The starting design was an antibody Fv modelled against an acyl-CoA thioesterase from Halieaceae.

Target sequence: MNKFAVTITPRFYETDALGHINNAVIAAWFEVARVRFLESLGESEPSSAKDWILASFQIDFVAETFYGQDVVAKITGAEVGNSSLTVLCEMLQGDSVTVKGRAVLVHMDTSEKKPARIPDWLREKVAAYSS

Starting design: VH: QVQLVQSGAEVKKPGASVKVSCKASGYTFTSYSLNWMRQAPGQGLEWMGWIFIARGLATYADKFQGRVTFTLDTSISTAYMELSRLRSDDTAVYYCARLAPEGILGSIFIDIWGQGTLVTVSS VL: DVVMTQSPLSLPVTLGQPASISCRSSQSLVDILGDNALHWYLQKPGQSPQLLIYLASDRYSGVPDRFSGSGSGTDFTLKISRVEAEDVGVYYCMQILDLPLTFGQGTKLEIK

Structure prediction before any mutation:
Amino acid sequence: MNKFAVTITPRFYETDALGHINNAVIAAWFEVARVRFLESLGESEPSSAKDWILASFQIDFVAETFYGQDVVAKITGAEVGNSSLTVLCEMLQGDSVTVKGRAVLVHMDTSEKKPARIPDWLREKVAAYSS
Amino acid sequence: QVQLVQSGAEVKKPGASVKVSCKASGYTFTSYSLNWMRQAPGQGLEWMGWIFIARGLATYADKFQGRVTFTLDTSISTAYMELSRLRSDDTAVYYCARLAPEGILGSIFIDIWGQGTLVTVSS
Amino acid sequence: DVVMTQSPLSLPVTLGQPASISCRSSQSLVDILGDNALHWYLQKPGQSPQLLIYLASDRYSGVPDRFSGSGSGTDFTLKISRVEAEDVGVYYCMQILDLPLTFGQGTKLEIK
Repeated sequence: MNKFAVTITPRFYETDALGHINNAVIAAWFEVARVRFLESLGESEPSSAKDWILASFQIDFVAETFYGQDVVAKITGAEVGNSSLTVLCEMLQGDSVTVKGRAVLVHMDTSEKKPARIPDWLREKVAAYSS
Repeated sequence: QVQLVQSGAEVKKPGASVKVSCKASGYTFTSYSLNWMRQAPGQGLEWMGWIFIARGLATYADKFQGRVTFTLDTSISTAYMELSRLRSDDTAVYYCARLAPEGILGSIFIDIWGQGTLVTVSS
Repeated sequence: DVVMTQSPLSLPVTLGQPASISCRSSQSLVDILGDNALHWYLQKPGQSPQLLIYLASDRYSGVPDRFSGSGSGTDFTLKISRVEAEDVGVYYCMQILDLPLTFGQGTKLEIK
């Protein structure tokens, strides 16, 4: 029943000049979290451009994220369409949600170079995660 | 042009305090943070801490915790480092240096350094 | 604290010849994003340090292309393809992964 999470230790070089984590770094952390999530479900090459394309993502910075405290990037939900996978994420410092994100990934047929149906094994894994 | 200009050299006795100033020009002072480093004669560089200027929040290296204080006067774009209970091994050139992001996507780096302030601690 | 170890500490070089400086960290400088949080500085005689290379391999603005950085994890190298007289000084590696920020001991480059 625990949601998939990645604990991230912010590094000093990732700060902006005001002591906050750079927004572009936060976007990269979402990529790490969703890639590791797919790996945890059994996907062997989730970062491969041949098999997956990031179709869109949205990040809402609902509070500041600071250097000096660990960040928990939690996958709060996942939903499959025919060829798409939507992944919902939140980032927390302590008990405070600082970032909310949504990503849409499209599964690709490597040989045809066009969208392909999400495999049944992955549909089952995502359904089990969302229950 | 972007620059940091530090106060002049100082000679101090053991047990005294020193306050080094660092005046910024050519950029918006409150949009960046500053690091303080020192370099003993003939030796390497040592990080003392940094200050988050917009909020006046300082972080000090453990070695200097309790002896060093970073302060600001934002009305004149100036940062200060005060080191108390000076010892002979505090003799060093003290630097302020700006921490800046590289562009919108950038990693940060320390790009602009003050000219250094020699502090000599001798009996 | 991350300990940074440079070698050699003294580097006499003939003008026009290549130079190579090594930096080793006591722990990996690669973060979760795959970046190597290591910078290289040059302190010319009588001057404050100036940034040469950031994130192990990226040249800072205005730095000549004869300077290059490489390495990953714990082992890093700064190379100068052809040493010029203006390259004289002390070279420092610095990790910017975690506080406290830490520097190598320095490598003094001299023309022999």

All structures and changes in binding described here were predicted, not measured. Residues are numbered sequentially along each chain, not by an antibody scheme.

CDR-H3 and CDR-L3 gathered around target Phe12 and Tyr13, combining aliphatic side chains with backbone hydrogen bonds. CDR-H1 and CDR-H2 met the target loop around Ala17 and Leu18, while CDR-L1 lay against the helix bearing Ala28 and Trp29. Each variant was compared with its parent sequence, the best design up to that point.

## Heavy-chain 107

Heavy-chain Ser107, which grazed target Tyr13, was changed to Asp. The variant was predicted to bind less strongly than the parent sequence. It gave no reliable pose, but a carboxylate may be unwelcome near target Glu14.

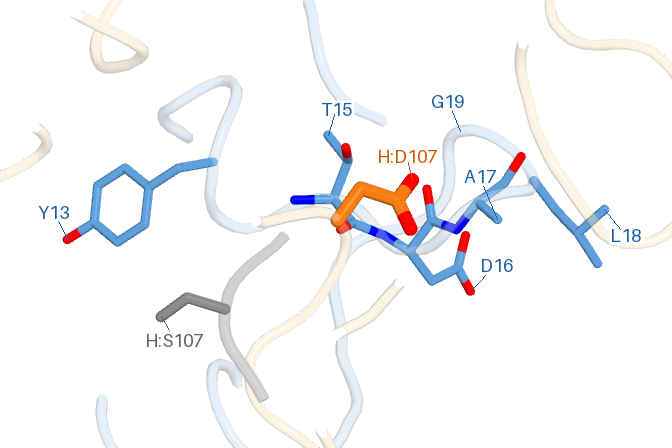
Heavy-chain Ser107 to Asp, overlaid on the parent pose near target Tyr13 and Asp16, with the old side chain gray, the new orange and target residues blue. Each close-up shows one of several predicted models, with close polar atoms joined by dashes; the description keeps to bonds found in a majority of the models.

## Heavy-chain 33 and 108

Heavy-chain Ser33 to Ala was paired with Ile108 to Met. The serine had hydrogen-bonded to the target Ala17 backbone, and the isoleucine lay against Phe12 and Tyr13. Predicted binding deteriorated sharply, leaving no dependable pose. Either the lost hydroxyl or the more flexible methionine could be responsible.

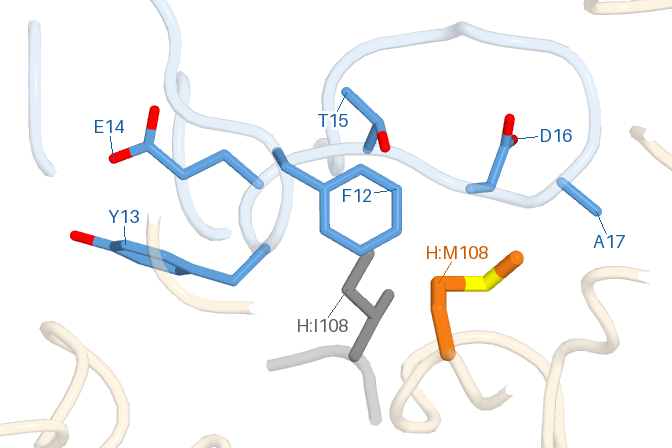
Heavy-chain Ile108 to Met beside target Phe12 through Ala17.

## Light-chain 97

Light-chain Leu97, which touched target Arg11 and shared a backbone hydrogen bond with Phe12, became Ile. Computed affinity was severely compromised. The pose was uncertain, but branching closer to the main chain may have disturbed that bond.

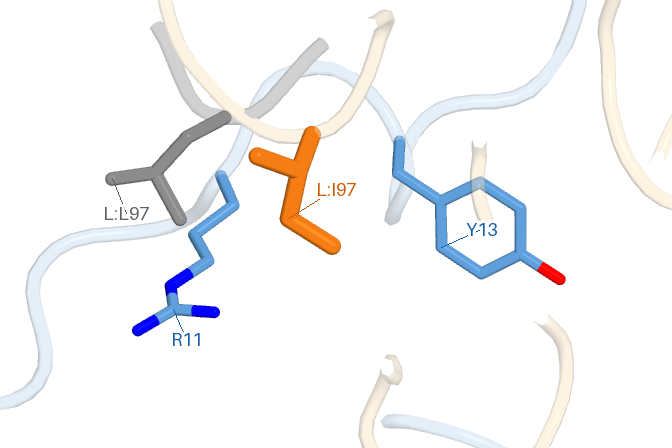
Light-chain Leu97 to Ile near target Arg11 and Tyr13.

## Heavy-chain 32

Heavy-chain Tyr32, in marginal contact with target Ala17, became Pro. Modelling indicated that binding would be greatly weakened, and no trustworthy pose emerged. Proline restricts the backbone and may have displaced neighbouring heavy-chain Ser33.

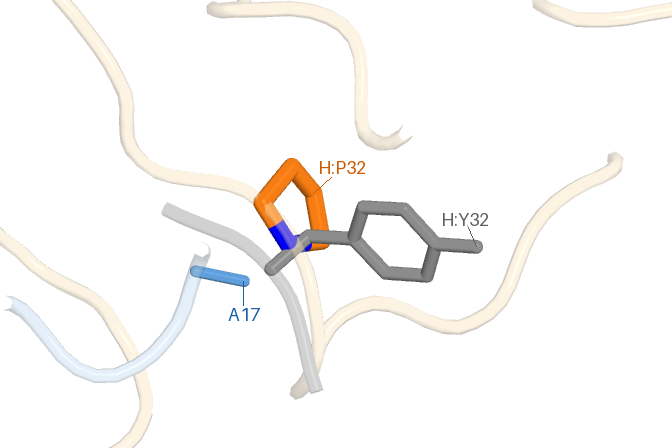
Heavy-chain Tyr32 to Pro near target Ala17.

## Light-chain 96

Light-chain Ile96 to Ala shortened a residue that rested on target Phe12 and Tyr13 and bonded to the latter's backbone. The variant was predicted to bind far less strongly. It could not be placed confidently; a methyl group probably covers too little of the two rings.

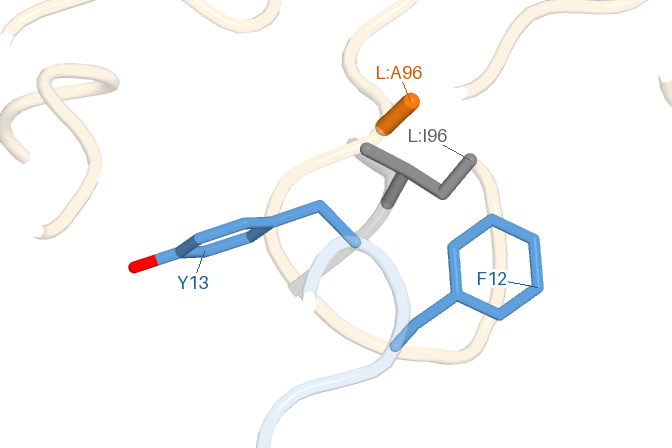
Light-chain Ile96 to Ala beside target Phe12 and Tyr13.

## Light-chain 32 and 33

Light-chain Ile32 to Glu accompanied Leu33 to Trp. The isoleucine had contacted target Ile8, Val32 and Arg36, and the leucine Ala28 and Trp29. Modelled binding deteriorated greatly, with no settled pose. Charge, bulk or both may have suited this largely nonpolar surface poorly.

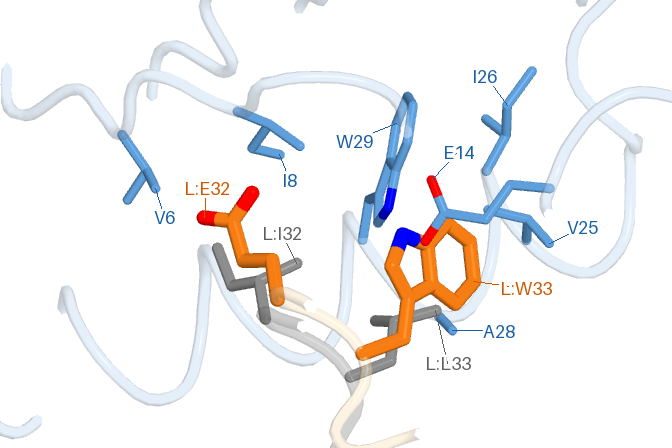
Light-chain Ile32 to Glu and Leu33 to Trp, overlaid on the parent pose near target Ile8, Ala28 and Trp29.

## Heavy-chain 52

Heavy-chain Phe52, which lay against target Leu18 and Gly19, became Val. Predicted affinity improved, and this variant became the parent sequence. Valine kept only the Leu18 contact, suggesting that a compact side chain fits this loop better than a ring.

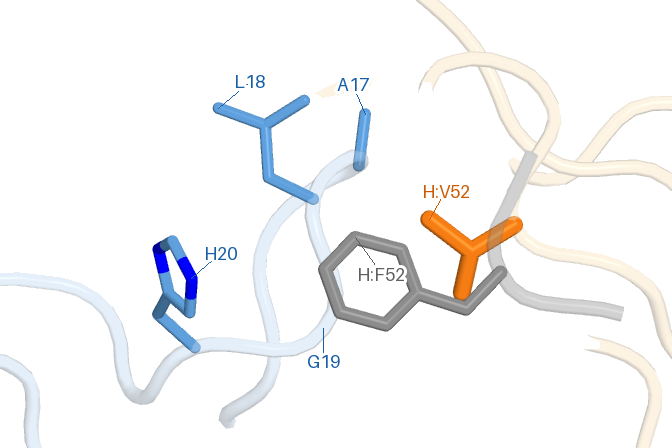
Heavy-chain Phe52 to Val beside target Leu18 and Gly19.

## Heavy-chain 55 and 99, light-chain 55

Heavy-chain Arg55 to His and Leu99 to Ile were combined with light-chain Leu55 to Val. In the parent sequence, the arginine only brushed target Leu18, His20 and Phe66, while the leucines touched Phe12 and Tyr13, respectively. Modelling indicated that binding would improve, and all three changes were carried forward.

Each new residue kept the same partners, but the surroundings shifted. Heavy-chain Ser107 gained a hydrogen bond to target Tyr13, while heavy-chain Ile108 and light-chain Asp31 lost theirs. Heavy-chain Pro101 reached target Ala17, and light-chain Ile32 reached target Val25. Light-chain Asp31 also no longer sat close to target Glu14, so reduced repulsion may have helped, although no single change can be credited.

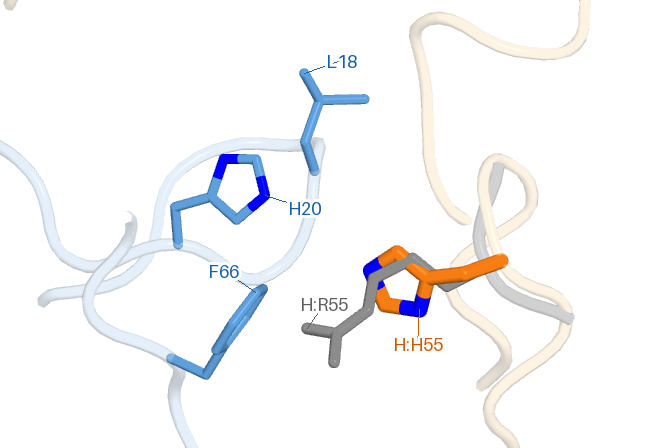
Heavy-chain Arg55 to His near target Leu18, His20 and Phe66, with the old binder overlaid on the new pose.

## Heavy-chain 105, light-chain 32 and 99

Heavy-chain Leu105, whose backbone bonded to target Asn22, became Asn. Light-chain Ile32, against target Val25, Ala28 and Trp29, became Met, and light-chain Leu99, against target Phe12 and Tyr67, became Tyr. The variant was predicted to bind much less strongly. Without a credible pose, the cause remained unresolved.

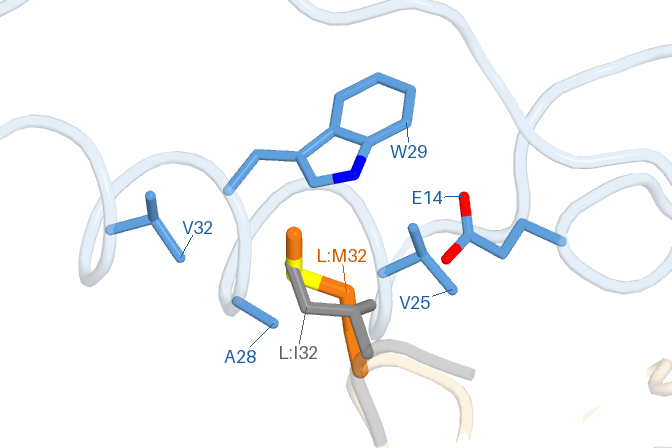
Light-chain Ile32 to Met near target Val25, Ala28 and Trp29.

## Heavy-chain 105, light-chain 32 and 35

Heavy-chain Leu105 to Gln joined light-chain Ile32 to Tyr and Asp35 to Ile. The old residues had met target Asn22, the Trp29 helix and, faintly, Tyr13, respectively. Computed binding deteriorated markedly.

The new isoleucine touched target Tyr13, but the glutamine found no stable partner and the tyrosine retained only Trp29. Heavy-chain Ser107 and light-chain Val55 lost packing against target Tyr13, and light-chain Leu33 left target Ala24. A poorer fit along the helix may have unsettled these neighbours.

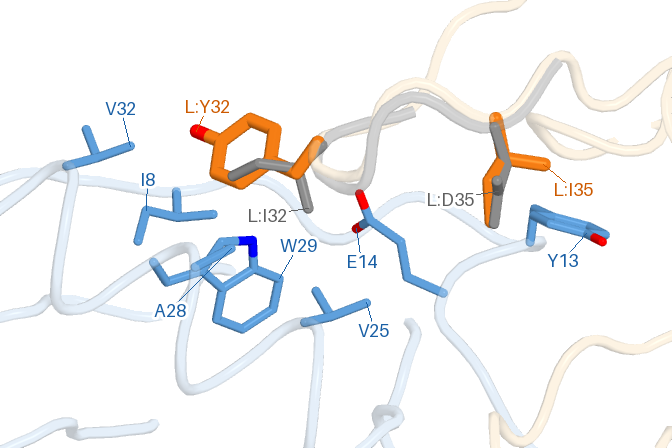
Light-chain Ile32 to Tyr and Asp35 to Ile near target Tyr13, Val25 and Trp29.

## Heavy-chain 33, light-chain 96 and 99

Heavy-chain Ser33, bonded to target Ala17, became Thr. Light-chain Ile96 to Leu and Leu99 to Arg altered two contacts with target Phe12 that extended to Tyr13 and Tyr67, respectively. Predicted affinity was heavily compromised. No reliable structure resulted, though placing a charge among aromatic rings was one plausible cost.

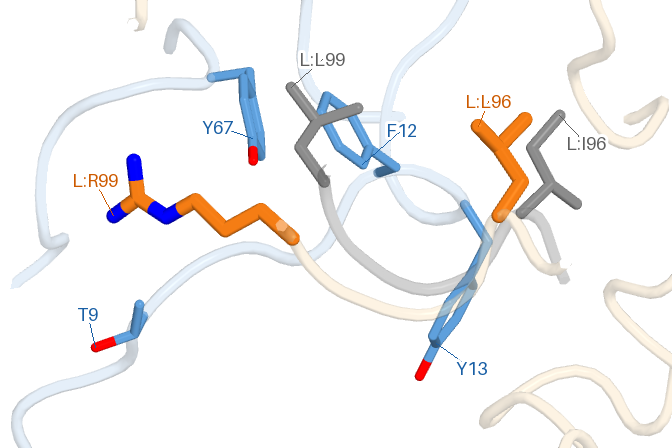
Light-chain Ile96 to Leu and Leu99 to Arg near target Phe12, Tyr13 and Tyr67.

## Light-chain 33, 97 and 98

This variant combined light-chain Leu33 to Ile, Leu97 to Trp and Asp98 to Glu. The first residue had touched target Ala24 and Val25, the second paired with the Phe12 and Tyr13 backbone, and the third formed a salt bridge with Arg11. Modelling indicated that binding would be much weaker. The pose was undetermined, but two larger side chains may have crowded target Arg11.

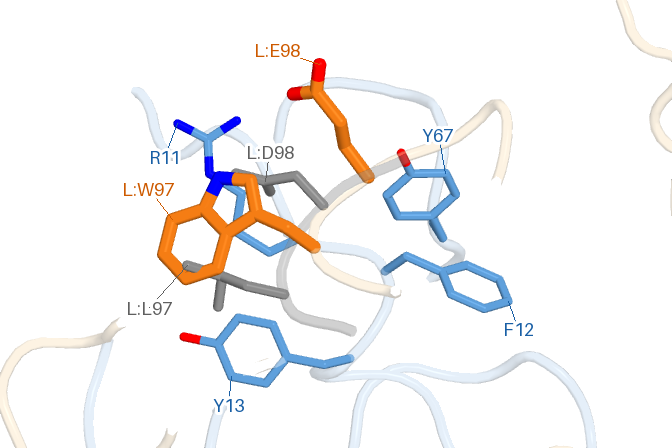
Light-chain Leu97 to Trp and Asp98 to Glu near target Arg11, Phe12 and Tyr13.

## Heavy-chain 55 and 107

Heavy-chain His55 to Arg was paired with Ser107 to Arg. The histidine had skimmed target Leu18, His20 and Phe66, while the serine touched and hydrogen-bonded to Tyr13. The variant was predicted to bind far more strongly and became the parent sequence.

Heavy-chain Arg55 rested on target Phe66, and heavy-chain Arg107 lay against target Tyr13 and bonded to its backbone. Heavy-chain Ile108 gained target Thr15, while heavy-chain Pro101 lost target Ala17. Arginine offers a long stem for packing and a tip that donates hydrogen bonds, and its charge may suit the vicinity of target Glu14. Neither change was tested alone.

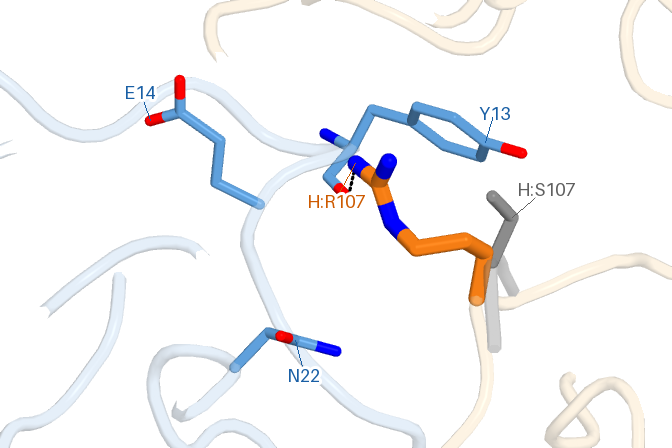
Heavy-chain Ser107 to Arg near target Tyr13, Glu14 and Asn22.

## Heavy-chain 55 and 108

Heavy-chain Arg55, on target Phe66, became Tyr, and heavy-chain Ile108, spanning target Phe12, Tyr13 and Thr15 through Ala17, became Thr. Predicted binding deteriorated. The tyrosine kept target Phe66 and added a hydrogen bond to His20, but the threonine touched only Asp16. Losing central nonpolar contact probably outweighed that gain.

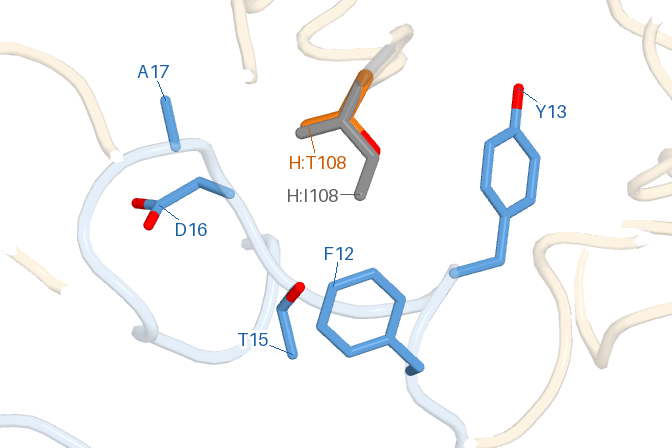
Heavy-chain Ile108 to Thr near target Phe12, Tyr13 and Asp16.

## Light-chain 98

Light-chain Asp98, the salt-bridge partner of target Arg11, became Asn. Computed affinity was compromised. Asparagine made only glancing contact with target Arg11 and Phe12. Because the two side chains are similar in size, the missing charge was the likely cause.

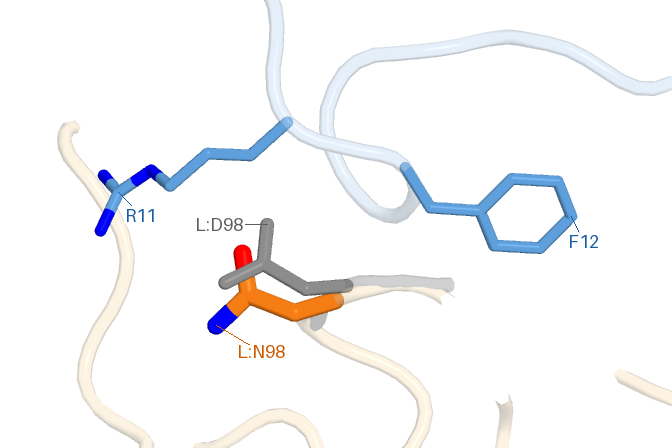
Light-chain Asp98 to Asn beside target Arg11 and Phe12.

## Heavy-chain 52, light-chain 97 and 99

Heavy-chain Val52 to Ile accompanied light-chain Leu97 to Tyr and Leu99 to Phe. The valine had touched target Leu18, the first leucine bonded to the Phe12 and Tyr13 backbone, and the second met Phe12 and Tyr67. Modelling indicated that binding would suffer greatly.

The isoleucine added target Gly19 and the phenylalanine kept both partners. The tyrosine touched target Arg11 and Tyr13 but lacked both backbone bonds, and heavy-chain Arg107 lost its hold on target Tyr13. These losses probably outweighed the added contacts.

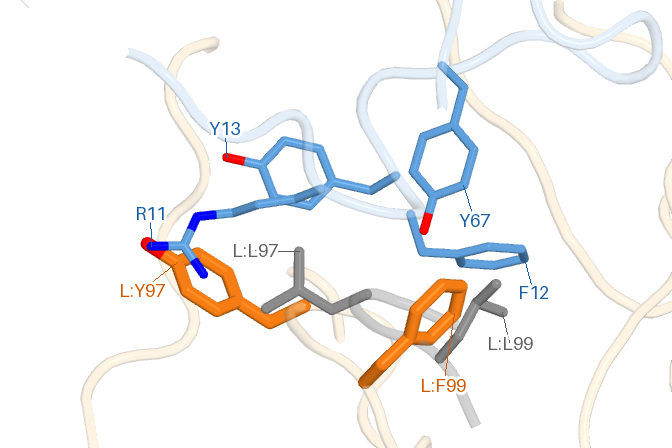
Light-chain Leu97 to Tyr and Leu99 to Phe near target Arg11, Phe12, Tyr13 and Tyr67.

## Heavy-chain 33, light-chain 97

Heavy-chain Ser33, bonded to target Ala17, became Arg, and light-chain Leu97, lying along target Arg11 through Tyr13, became Asn. The variant was predicted to bind far less strongly. The arginine added contacts, including hydrogen bonds to target Thr15 and Asp16, but the asparagine lost the Arg11 packing and the Tyr13 backbone bond. Those losses, or the cost of accommodating arginine, may have dominated.

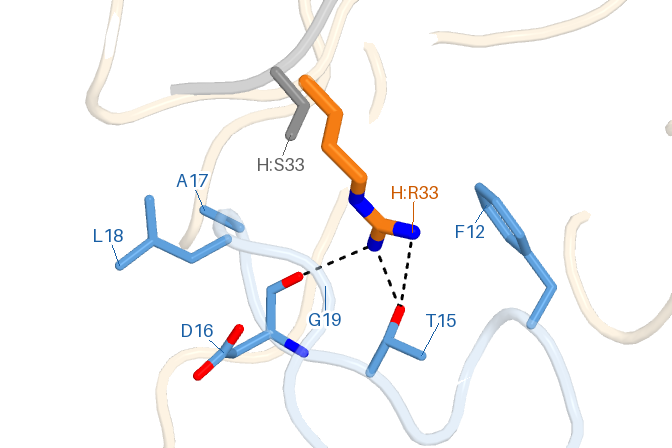
Heavy-chain Ser33 to Arg near target Phe12, Thr15, Asp16 and Ala17.

## The final design and the target's preferences

The best design carried heavy-chain Phe52 to Val, Leu99 to Ile and Ser107 to Arg, plus light-chain Leu55 to Val, with heavy-chain Arg55 restored. Its interface was modelled confidently, and its predicted binding was far better than that of the starting design.

Final sequence: VH: QVQLVQSGAEVKKPGASVKVSCKASGYTFTSYSLNWMRQAPGQGLEWMGWIVIARGLATYADKFQGRVTFTLDTSISTAYMELSRLRSDDTAVYYCARIAPEGILGRIFIDIWGQGTLVTVSS VL: DVVMTQSPLSLPVTLGQPASISCRSSQSLVDILGDNALHWYLQKPGQSPQLLIYVASDRYSGVPDRFSGSGSGTDFTLKISRVEAEDVGVYYCMQILDLPLTFGQGTKLEIK

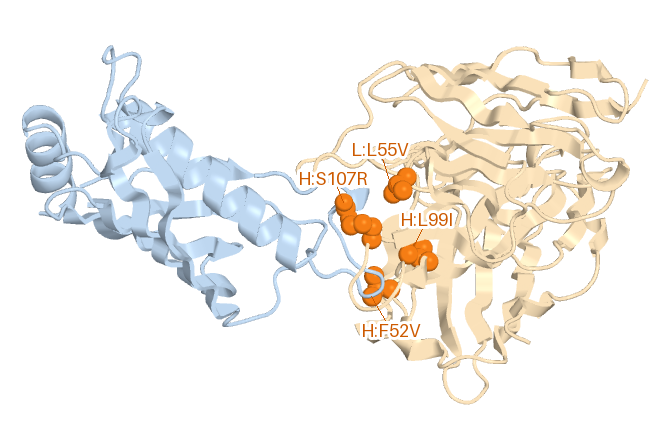
The final complex, with the target pale blue, the binder pale orange and side chains differing from the start as orange spheres.

The predictions favored aliphatic side chains around target Phe12 and Tyr13, notably heavy-chain Ile108 and light-chain Ile96 and Leu99. Beside these, light-chain Leu97 supplied backbone pairing and Asp98 a negative charge for target Arg11. Small heavy-chain Ser33 and Val52 suited the target's Ala17 loop, and light-chain Ile32 and Leu33 its nonpolar helix. Arginines at heavy-chain 55 and 107 were favored as a pair.

Single changes argued against Pro at heavy-chain 32, Asp at heavy-chain 107, and Ala, Ile and Asn at light-chain 96, 97 and 98, respectively. Aromatic replacements in CDR-L1 and CDR-L3 were also disfavored, though tested only in combinations. Extra contacts did not improve predicted binding when the central packing or backbone pairing of heavy-chain Ile108's side chain or light-chain Leu97, respectively, was given up.